The target is the Cupin 2 conserved barrel domain-containing protein.

Target sequence: MEVFKITRVYVDAHGESHFEEIAKPLRSVGEIGFLSEPEEVESIIFRKVLPTYDYDFHTAPARQFIVLLDGEIEIETSLGKKRQFKASDILLVEDTTGKGHRTKNLIPAVRSSIFITLKAKAEE

Starting binder, a 79-residue minibinder: SEEAEEIARRAREIRHLFPKIAMLGRANEEYLELEAEFKRLKGNKEEYTPANLEELLRRVRRRFREAKREVEERREELR

Predicted structure:
């Protein structure tokens, strides 16, 4: 089965943030290729980030996909785990409560990304 | 210390709210002034106090409520 791999940042019942690899299943649609199920979104936001970006621990402002277009970043979760991400990586960031995560640029250059926000889950 | 914990909690809430306001598309002039004030407080040990952070947090919360209202008014106009 074809899949599209995405790194997820989520919060557990104790308020700690974590990384998880998720895989969106892709179905063959013939000559067009392989597609996931469509997903409803709320907004798309285009972002430029200052070269020195290092934003201390904060929660995700919304459930959102982040499409990295250039540069490299490091995300640190609340228990101290760190992972690096670069252009073409896609994140699903949904630690909207708890201790949050920290994000910083690893390359000191203006960085481009796209945020694609999702609807809040029912309990919100 | 107890004071340090109060500072951390208030600073965390401010850090939580700024991205929320910005992602609503409502980071106006007042937002930028509030962000600059937070940076100023962080750079001034004598002023980085629970009281000053509480006052800033009140202003940021008010800006957030205004931002939400502005977005809702915009949605009503587009119906």

Everything said here about structure and binding comes from computation; none of it has been measured in a laboratory.

### Variant 1: R15A/K20M

Both edits fall in the binder's first helix, and both remove a positive charge. R15 becomes alanine, little more than a stub, while K20 becomes methionine, which keeps much of the length but is uncharged. The incumbent here is the starting design. The model gives no trustworthy placement for it on the target, so neither old residue can be assigned a partner.

The double edit is predicted to bind more weakly, and the incumbent stays. The new pose is no more trustworthy than the old, so the contacts can't explain the drop, and the two edits can't be told apart.

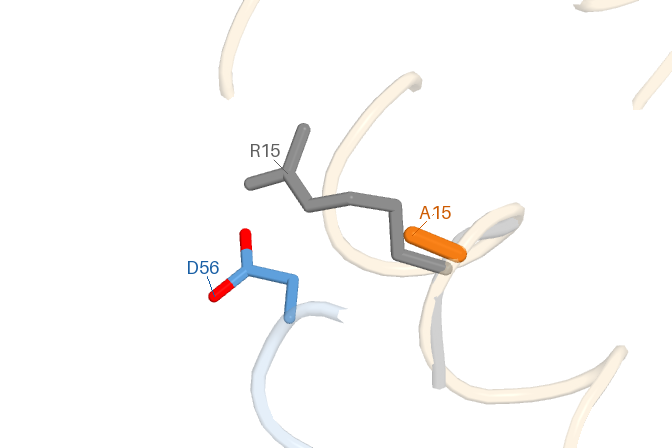
Close-up of R15A, with the old side chain in gray, the new one in orange and the target's D56 in blue; the old binder is laid onto the new pose. Throughout, dashed lines are the polar contacts of just the one model drawn; only those that persist from model to model count as bonds in the text.

### Variant 2: R15Y/F18L

Position 15 changes again, this time from arginine to tyrosine, which trades a flexible charged chain for a flat aromatic ring with a hydroxyl. Three residues along, F18 shrinks to leucine, which is still greasy but no longer aromatic. The starting design is still the incumbent, so the old contacts of both residues remain unknown.

Predicted binding is weaker, and neither edit is kept. Again no reliable pose emerges, which leaves the cause open. Two different replacements for R15 have now done worse, but each came with a second edit.

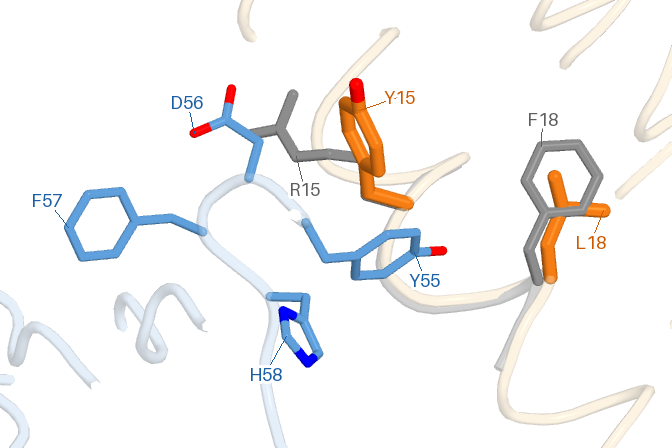
Close-up of R15Y and F18L, with the target's Y55, D56, F57 and H58.

### Variant 3: P19F

This is a single edit in the same helix. Proline is an awkward residue inside a helix, because its ring ties up the backbone nitrogen that would normally help hold the helix together. Phenylalanine has no such restriction and brings a large aromatic side chain. What P19 touched, if anything, is unknown.

Predicted affinity increases by a large margin, and P19F is carried forward. There is now a confident pose to read. In it, F19 sits against the target's Y55, H58 and P61, all in loops, and F115, on a strand. A likely reason is that a big nonpolar ring suits a patch made mostly of aromatic and nonpolar side chains.

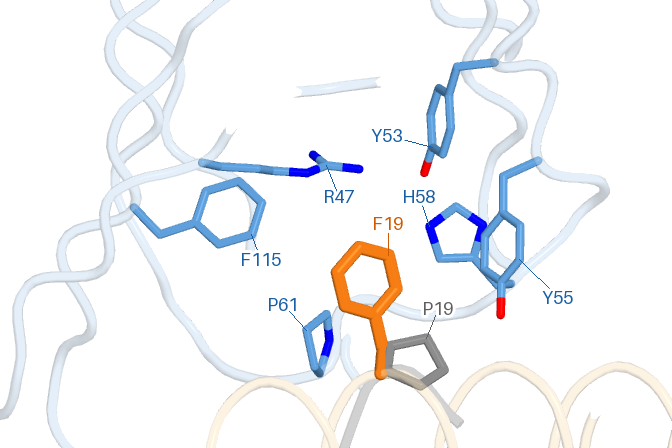
Close-up of P19F, with the target's R47, Y53, Y55, H58, P61 and F115.

### Variant 4: R15I

With a pose in hand, R15's role can be described. Its backbone hydrogen-bonds to the target's Y55, its side chain lies against Y55 and D56, and that side chain also hydrogen-bonds to the backbone of F57. The edit puts isoleucine there, which is branched, nonpolar and uncharged.

The variant is predicted to bind more weakly, so R15 stays. I15 still lies against Y55 and D56 and adds H58, but both of R15's hydrogen bonds are gone. Nearby, the binder's F19 trades F115 for R47, and the binder's E35 picks up a hydrogen bond to Y55. The likely cost is polar: isoleucine's side chain can't hydrogen-bond, and it has no positive charge to set beside the acidic D56.

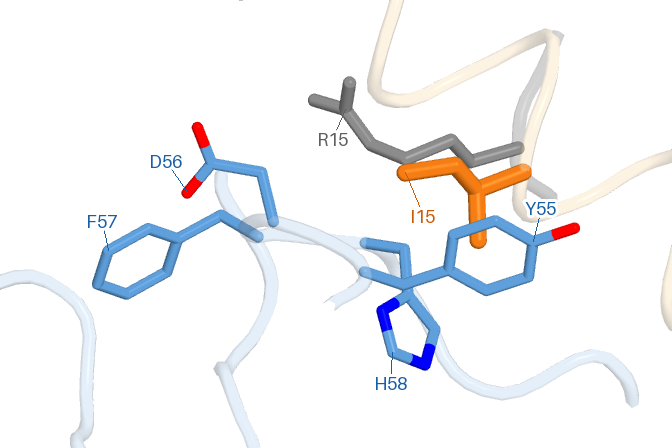
Close-up of R15I, with the target's Y55, D56, F57 and H58.

### Variant 5: R12I

R12 lies about one helical turn before position 15. In the incumbent its only partner is the target's K99, so two positively charged residues sit side by side. The edit replaces the arginine with isoleucine, the same residue just tried at 15.

Here predicted binding is stronger, and R12I joins P19F in the incumbent. I12 keeps its contact with K99 and adds F57 and H58. The gain probably comes from giving those two rings a nonpolar neighbor while removing a like charge from beside K99.

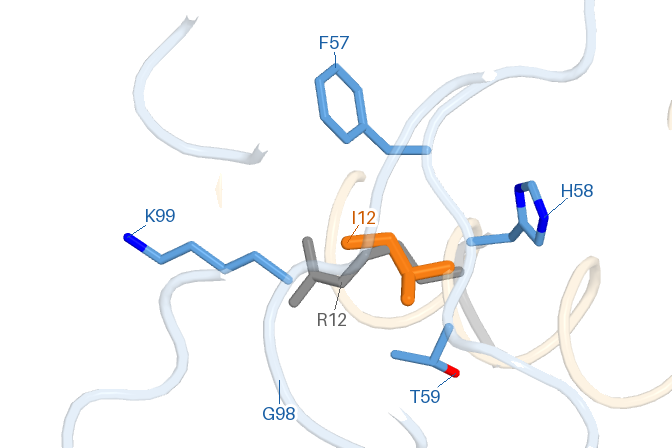
Close-up of R12I, with the target's F57, H58, T59, G98 and K99.

### Variant 6: F19I

This edit tests whether position 19 needs an aromatic ring or simply something greasy. F19 rests on Y55, H58, P61 and F115, and isoleucine is nonpolar too, but smaller and without a ring.

The variant is predicted to bind far more weakly, and F19 is retained. I19 still reaches Y55, H58 and P61 but loses F115. Other contacts slip as well: I12 comes away from H58, and the backbone hydrogen bond from R15 to Y55 disappears. The smaller side chain probably fills this aromatic patch less well.

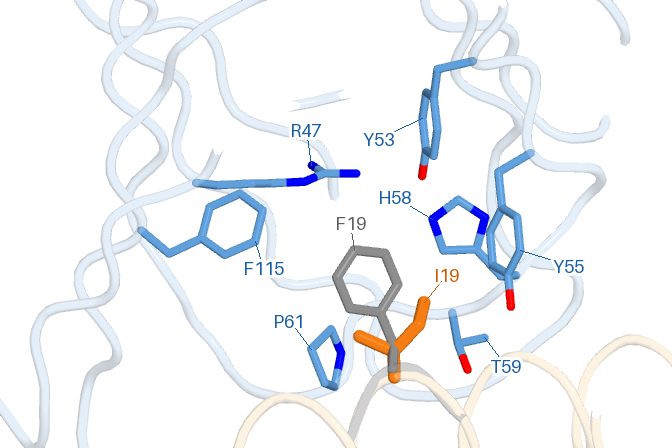
Close-up of F19I, with the target's R47, Y53, Y55, H58, T59, P61 and F115.

### Variant 7: H16T/M23F

Two contact residues change together. H16 hydrogen-bonds to the target's T59, both to its side chain and to its backbone, and also to the backbone of A60, while resting on P61. Threonine is smaller but keeps a hydrogen-bonding group. Further along the helix, M23 lies against I45, P61 and F115, and phenylalanine swaps its flexible chain for a ring.

Predicted affinity increases, and both edits are carried forward. T16 holds on to T59, with hydrogen bonds to its side chain and backbone, but gives up A60 and P61. F23 keeps all of M23's partners and adds Q64 and T117. Not everything improves: F19 loses F115, and K20 loses a hydrogen bond to the backbone of P61. The broader nonpolar contact at 23 may account for the gain, but the edits were made together, so neither can be given the credit.

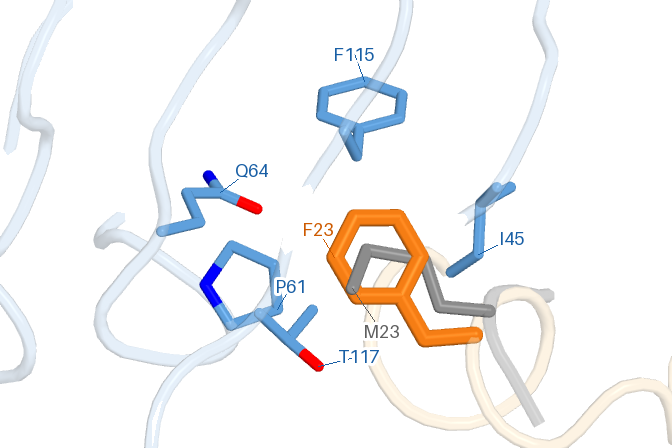
Close-up of M23F, with the target's I45, P61, Q64, F115 and T117.

### Variant 8: T16P/F19Y

T16 now has its hydrogen bonds to T59, and F19 rests on Y55, H58 and P61. The first edit introduces a proline into the helix. The second adds only a hydroxyl to the ring at 19.

Predicted binding is much weaker, and the incumbent stands. On paper Y19 does well: it hydrogen-bonds to R47 and Y53 and lies against R47, Y55, P61 and F115. R15 also forms a salt bridge with D56 and reaches H58. But P16 touches only H58 and has lost T59 entirely, R15 no longer hydrogen-bonds to the backbone of D56, I12 leaves H58, and F23 leaves Q64. Proline's poor fit within a helix is a plausible cause, though the tyrosine can't be cleared. New contacts alone don't guarantee a better prediction.

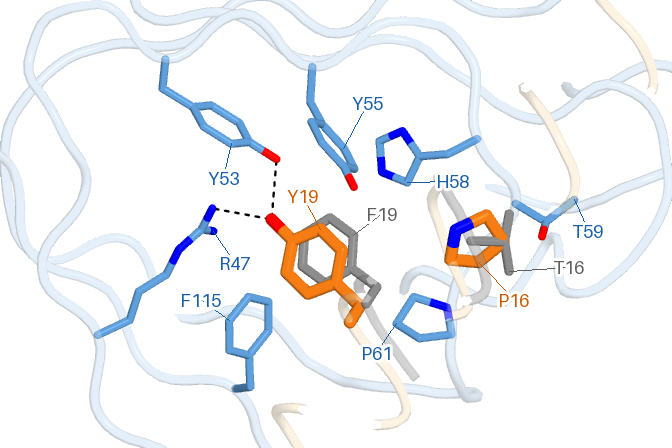
Close-up of F19Y and T16P, with the target's R47, Y53, Y55, H58, T59, P61 and F115.

### Variant 9: R15W

In the current incumbent R15 does a little more than before. Its backbone hydrogen-bonds to Y55, and its side chain lies against Y55 and D56 and hydrogen-bonds to the backbones of both D56 and F57. The edit installs tryptophan, the largest side chain of all, which is aromatic and uncharged.

The variant is predicted to bind far more weakly, and R15 remains. The trustworthy pose is lost, so there are no new contacts to weigh. Bulk without a positive charge seems a poor match beside D56, but that is only an inference.

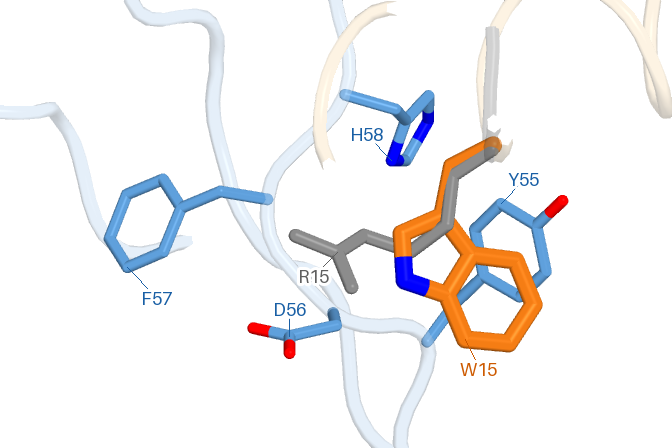
Close-up of R15W, with the target's Y55, D56, F57 and H58.

### Variant 10: R15F

Phenylalanine is a smaller aromatic than tryptophan, so this edit asks whether a more modest ring can stand in for R15 and its hydrogen bonds to Y55, D56 and F57.

Predicted affinity decreases sharply, and the edit is dropped. This time the pose can be read: F15 lies against D56 and H58, with every one of R15's hydrogen bonds missing, and F19 loses its contact with Y55. A phenylalanine side chain can't replace arginine's polar contacts, which probably explains much of the loss.

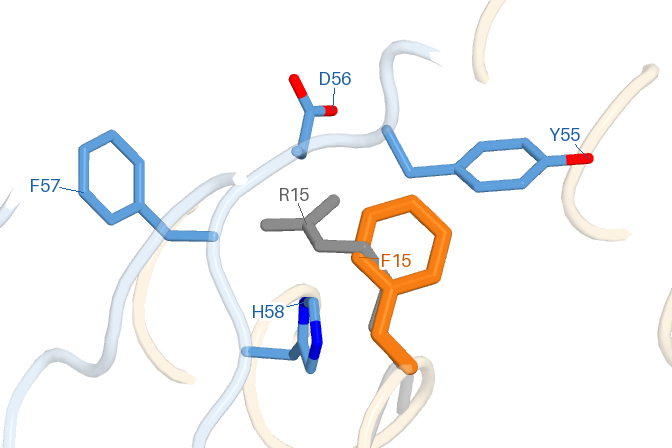
Close-up of R15F, with the target's Y55, D56, F57 and H58.

### Variant 11: T16L/F18W

T16, with its hydrogen bonds to T59, becomes leucine, which is larger and purely nonpolar. F18, which makes only glancing contact with the target's Y55, becomes the bulkier tryptophan.

Together the edits are predicted to bind far more weakly, and neither is adopted. No confident pose survives to show why. Leucine can't make threonine's side-chain hydrogen bonds to T59, which may matter, but the tryptophan could equally share the blame.

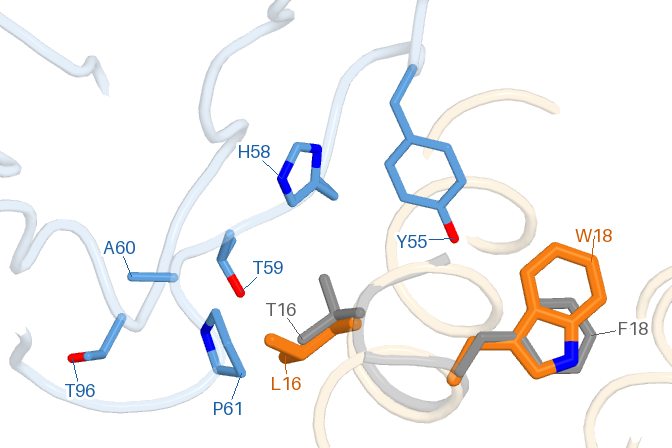
Close-up of T16L and F18W, with the target's Y55, H58, T59, A60, P61 and T96; the variant is laid onto the earlier design's pose.

### Variant 12: F18Y

Position 18 is now edited alone. F18 only grazes Y55, and tyrosine keeps the ring while adding a hydroxyl.

Predicted binding is essentially unchanged, so the incumbent keeps its phenylalanine. Y18 grazes Y55 just as F18 did. A residue at the margin of the interface probably has little influence when the change is this small.

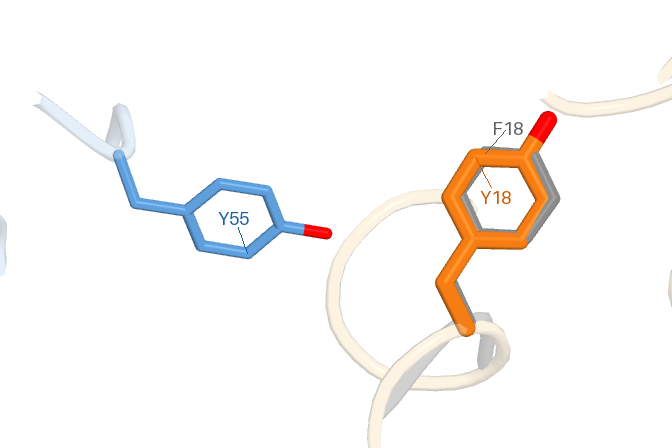
Close-up of F18Y, with the target's Y55.

### Variant 13: R15F/F19D

The phenylalanine at 15 returns, now paired with a drastic change at 19. F19, resting on Y55, H58 and P61, gives way to aspartate, which is short and negatively charged. R15's hydrogen bonds to Y55, D56 and F57 are at stake too.

Predicted binding is far weaker, and neither edit is kept. The model no longer places the binder with confidence. A charged side chain is a likely misfit for the greasy patch that F19 occupies, but R15F alone already carried a large predicted penalty, so aspartate's own share is unknown.

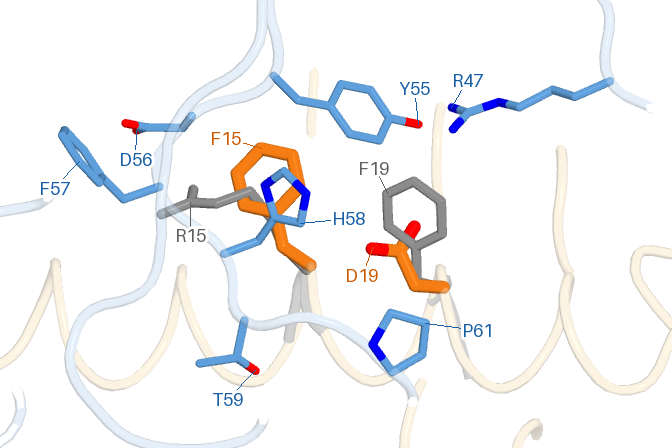
Close-up of R15F and F19D, with the target's R47, Y55, D56, F57, H58, T59 and P61.

### Variant 14: I12V

Valine is isoleucine with one carbon fewer, so this edit trims the side chain without altering its character. I12 lies against F57, H58 and K99.

Predicted affinity barely moves, and I12 stays in the incumbent. V12 keeps F57 and H58 and gives up only K99. That suggests the nonpolar contact with the two rings matters more here than reaching the lysine.

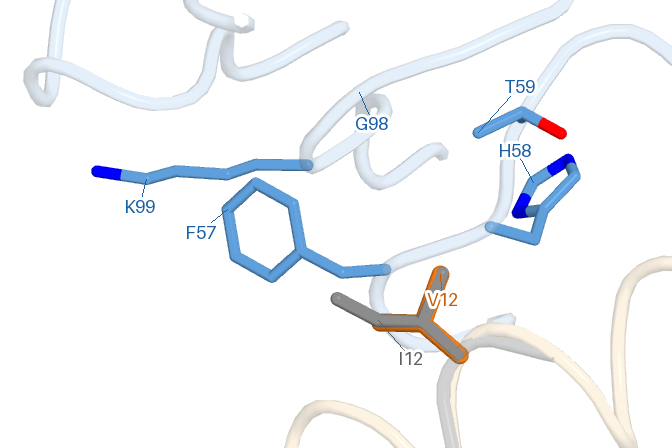
Close-up of I12V, with the target's F57, H58, T59, G98 and K99.

### Variant 15: R15E/K20R

The first edit reverses the charge at 15, putting glutamate where arginine lay against Y55 and D56 and hydrogen-bonded to the backbones of D56 and F57. The second exchanges one positive residue for another at 20, where K20 rests on P61.

The pair is predicted to bind far more weakly, and the incumbent holds. R20 rests on P61 just as K20 did. E15 keeps the backbone hydrogen bond to Y55, adds one from its side chain to the same residue, and touches H58, but its negative charge now sits close to that of D56. I12 also loses H58. Repulsion between the two acids is the likeliest reason, although K20R hasn't been tested alone.

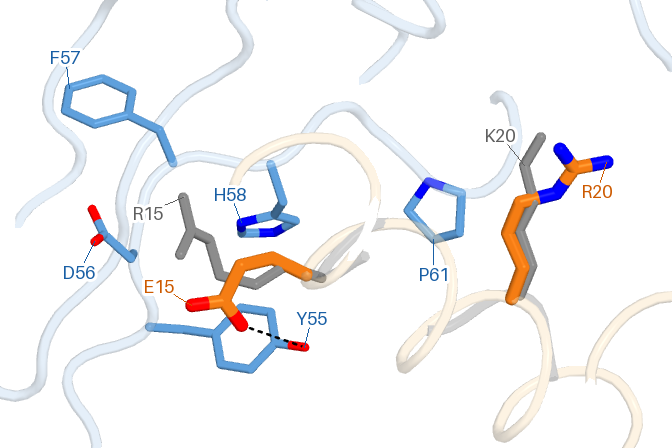
Close-up of R15E and K20R, with the target's Y55, D56, F57, H58 and P61.

### Variant 16: F23R

F23 lies against five target residues: I45, Q64, F115 and T117 on strands, and P61 in a loop. The edit replaces its ring with arginine's long, charged chain.

Predicted binding is much weaker, and F23 is retained. R23 keeps only I45 and P61. F19 regains F115, but that doesn't rescue the prediction. A positive charge is probably poorly suited to a largely nonpolar surface.

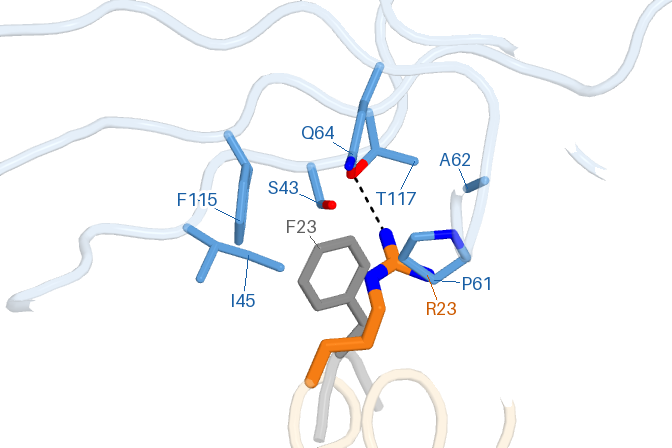
Close-up of F23R, with the target's S43, I45, P61, A62, Q64, F115 and T117.

### Variant 17: R15K

This is the mildest change in charge at position 15: lysine is also positive, but it has a single amine in place of arginine's broader group. R15 still contributes its backbone hydrogen bond to Y55, its contact with Y55 and D56, and its side-chain hydrogen bonds to the backbones of D56 and F57.

The variant is predicted to bind more weakly, so R15 stays. K15 keeps the backbone hydrogen bond and the contact with Y55, but its side chain loses D56 and F57. The binder's K42 forms a salt bridge with D56, which doesn't make up the difference. Positive charge alone, it seems, can't replace arginine's hydrogen bonds.

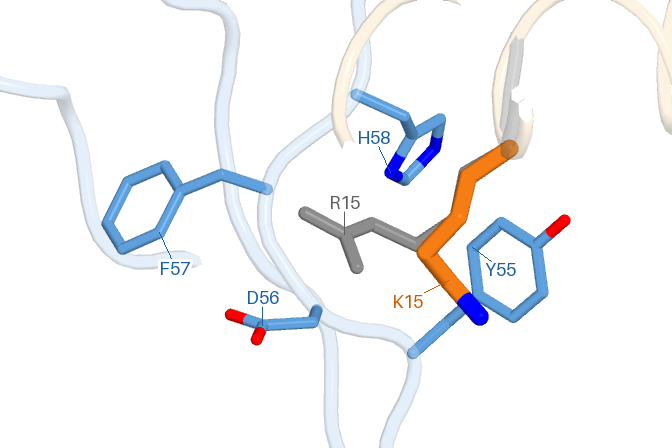
Close-up of R15K, with the target's Y55, D56, F57 and H58.

### The best design

The overall best is the incumbent left standing after the last variant. It carries R12I, H16T, P19F and M23F, and its predicted binding is far stronger than that of the starting design.

Final binder: SEEAEEIARRAIEIRTLFFKIAFLGRANEEYLELEAEFKRLKGNKEEYTPANLEELLRRVRRRFREAKREVEERREELR

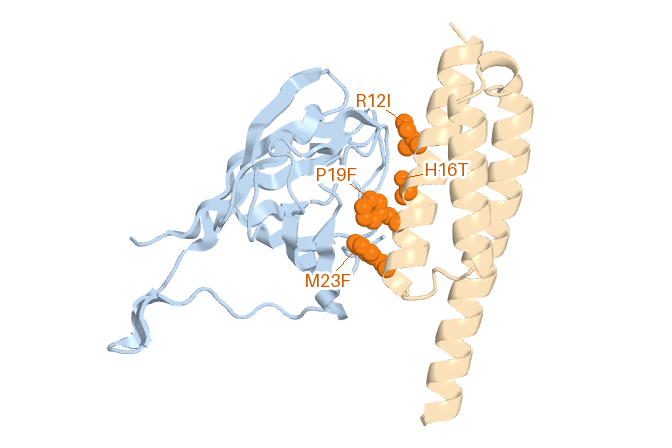
The whole final complex, with the target in pale blue, the binder in pale orange, and the side chains that differ from the start as orange spheres.

### What this target wants from a binder

The predictions favor a single helix that offers nonpolar side chains along most of its contact face, with polar groups at a few chosen points.

Position 19 carries the clearest lesson. It favors phenylalanine, set against the target's Y55, H58 and P61. Isoleucine alone is much worse, while tyrosine and aspartate failed only in company with other edits. Position 23 also favors phenylalanine, over I45, P61, Q64, F115 and T117. Arginine there is clearly disfavored, but the advantage over methionine was seen only alongside H16T. Position 12 favors a branched nonpolar residue beside F57 and H58, and isoleucine and valine serve about equally well.

Position 15 favors arginine, next to D56 and within hydrogen-bonding reach of the backbones of D56 and F57. Every replacement tried there came out worse, whether small, greasy, aromatic, acidic or even lysine, though some were tested only in pairs. Position 16 seems to suit threonine, which hydrogen-bonds to T59. Proline and leucine did badly there, but each time with a second edit.

Position 18 sits at the edge and tolerates tyrosine. Position 20 rests on P61, and its own preference remains unsettled because it was never changed alone.

What the predictions advise against is an acid beside D56, a charge in the greasy patches under positions 19 and 23, and the loss of R15's polar contacts in exchange for more nonpolar surface.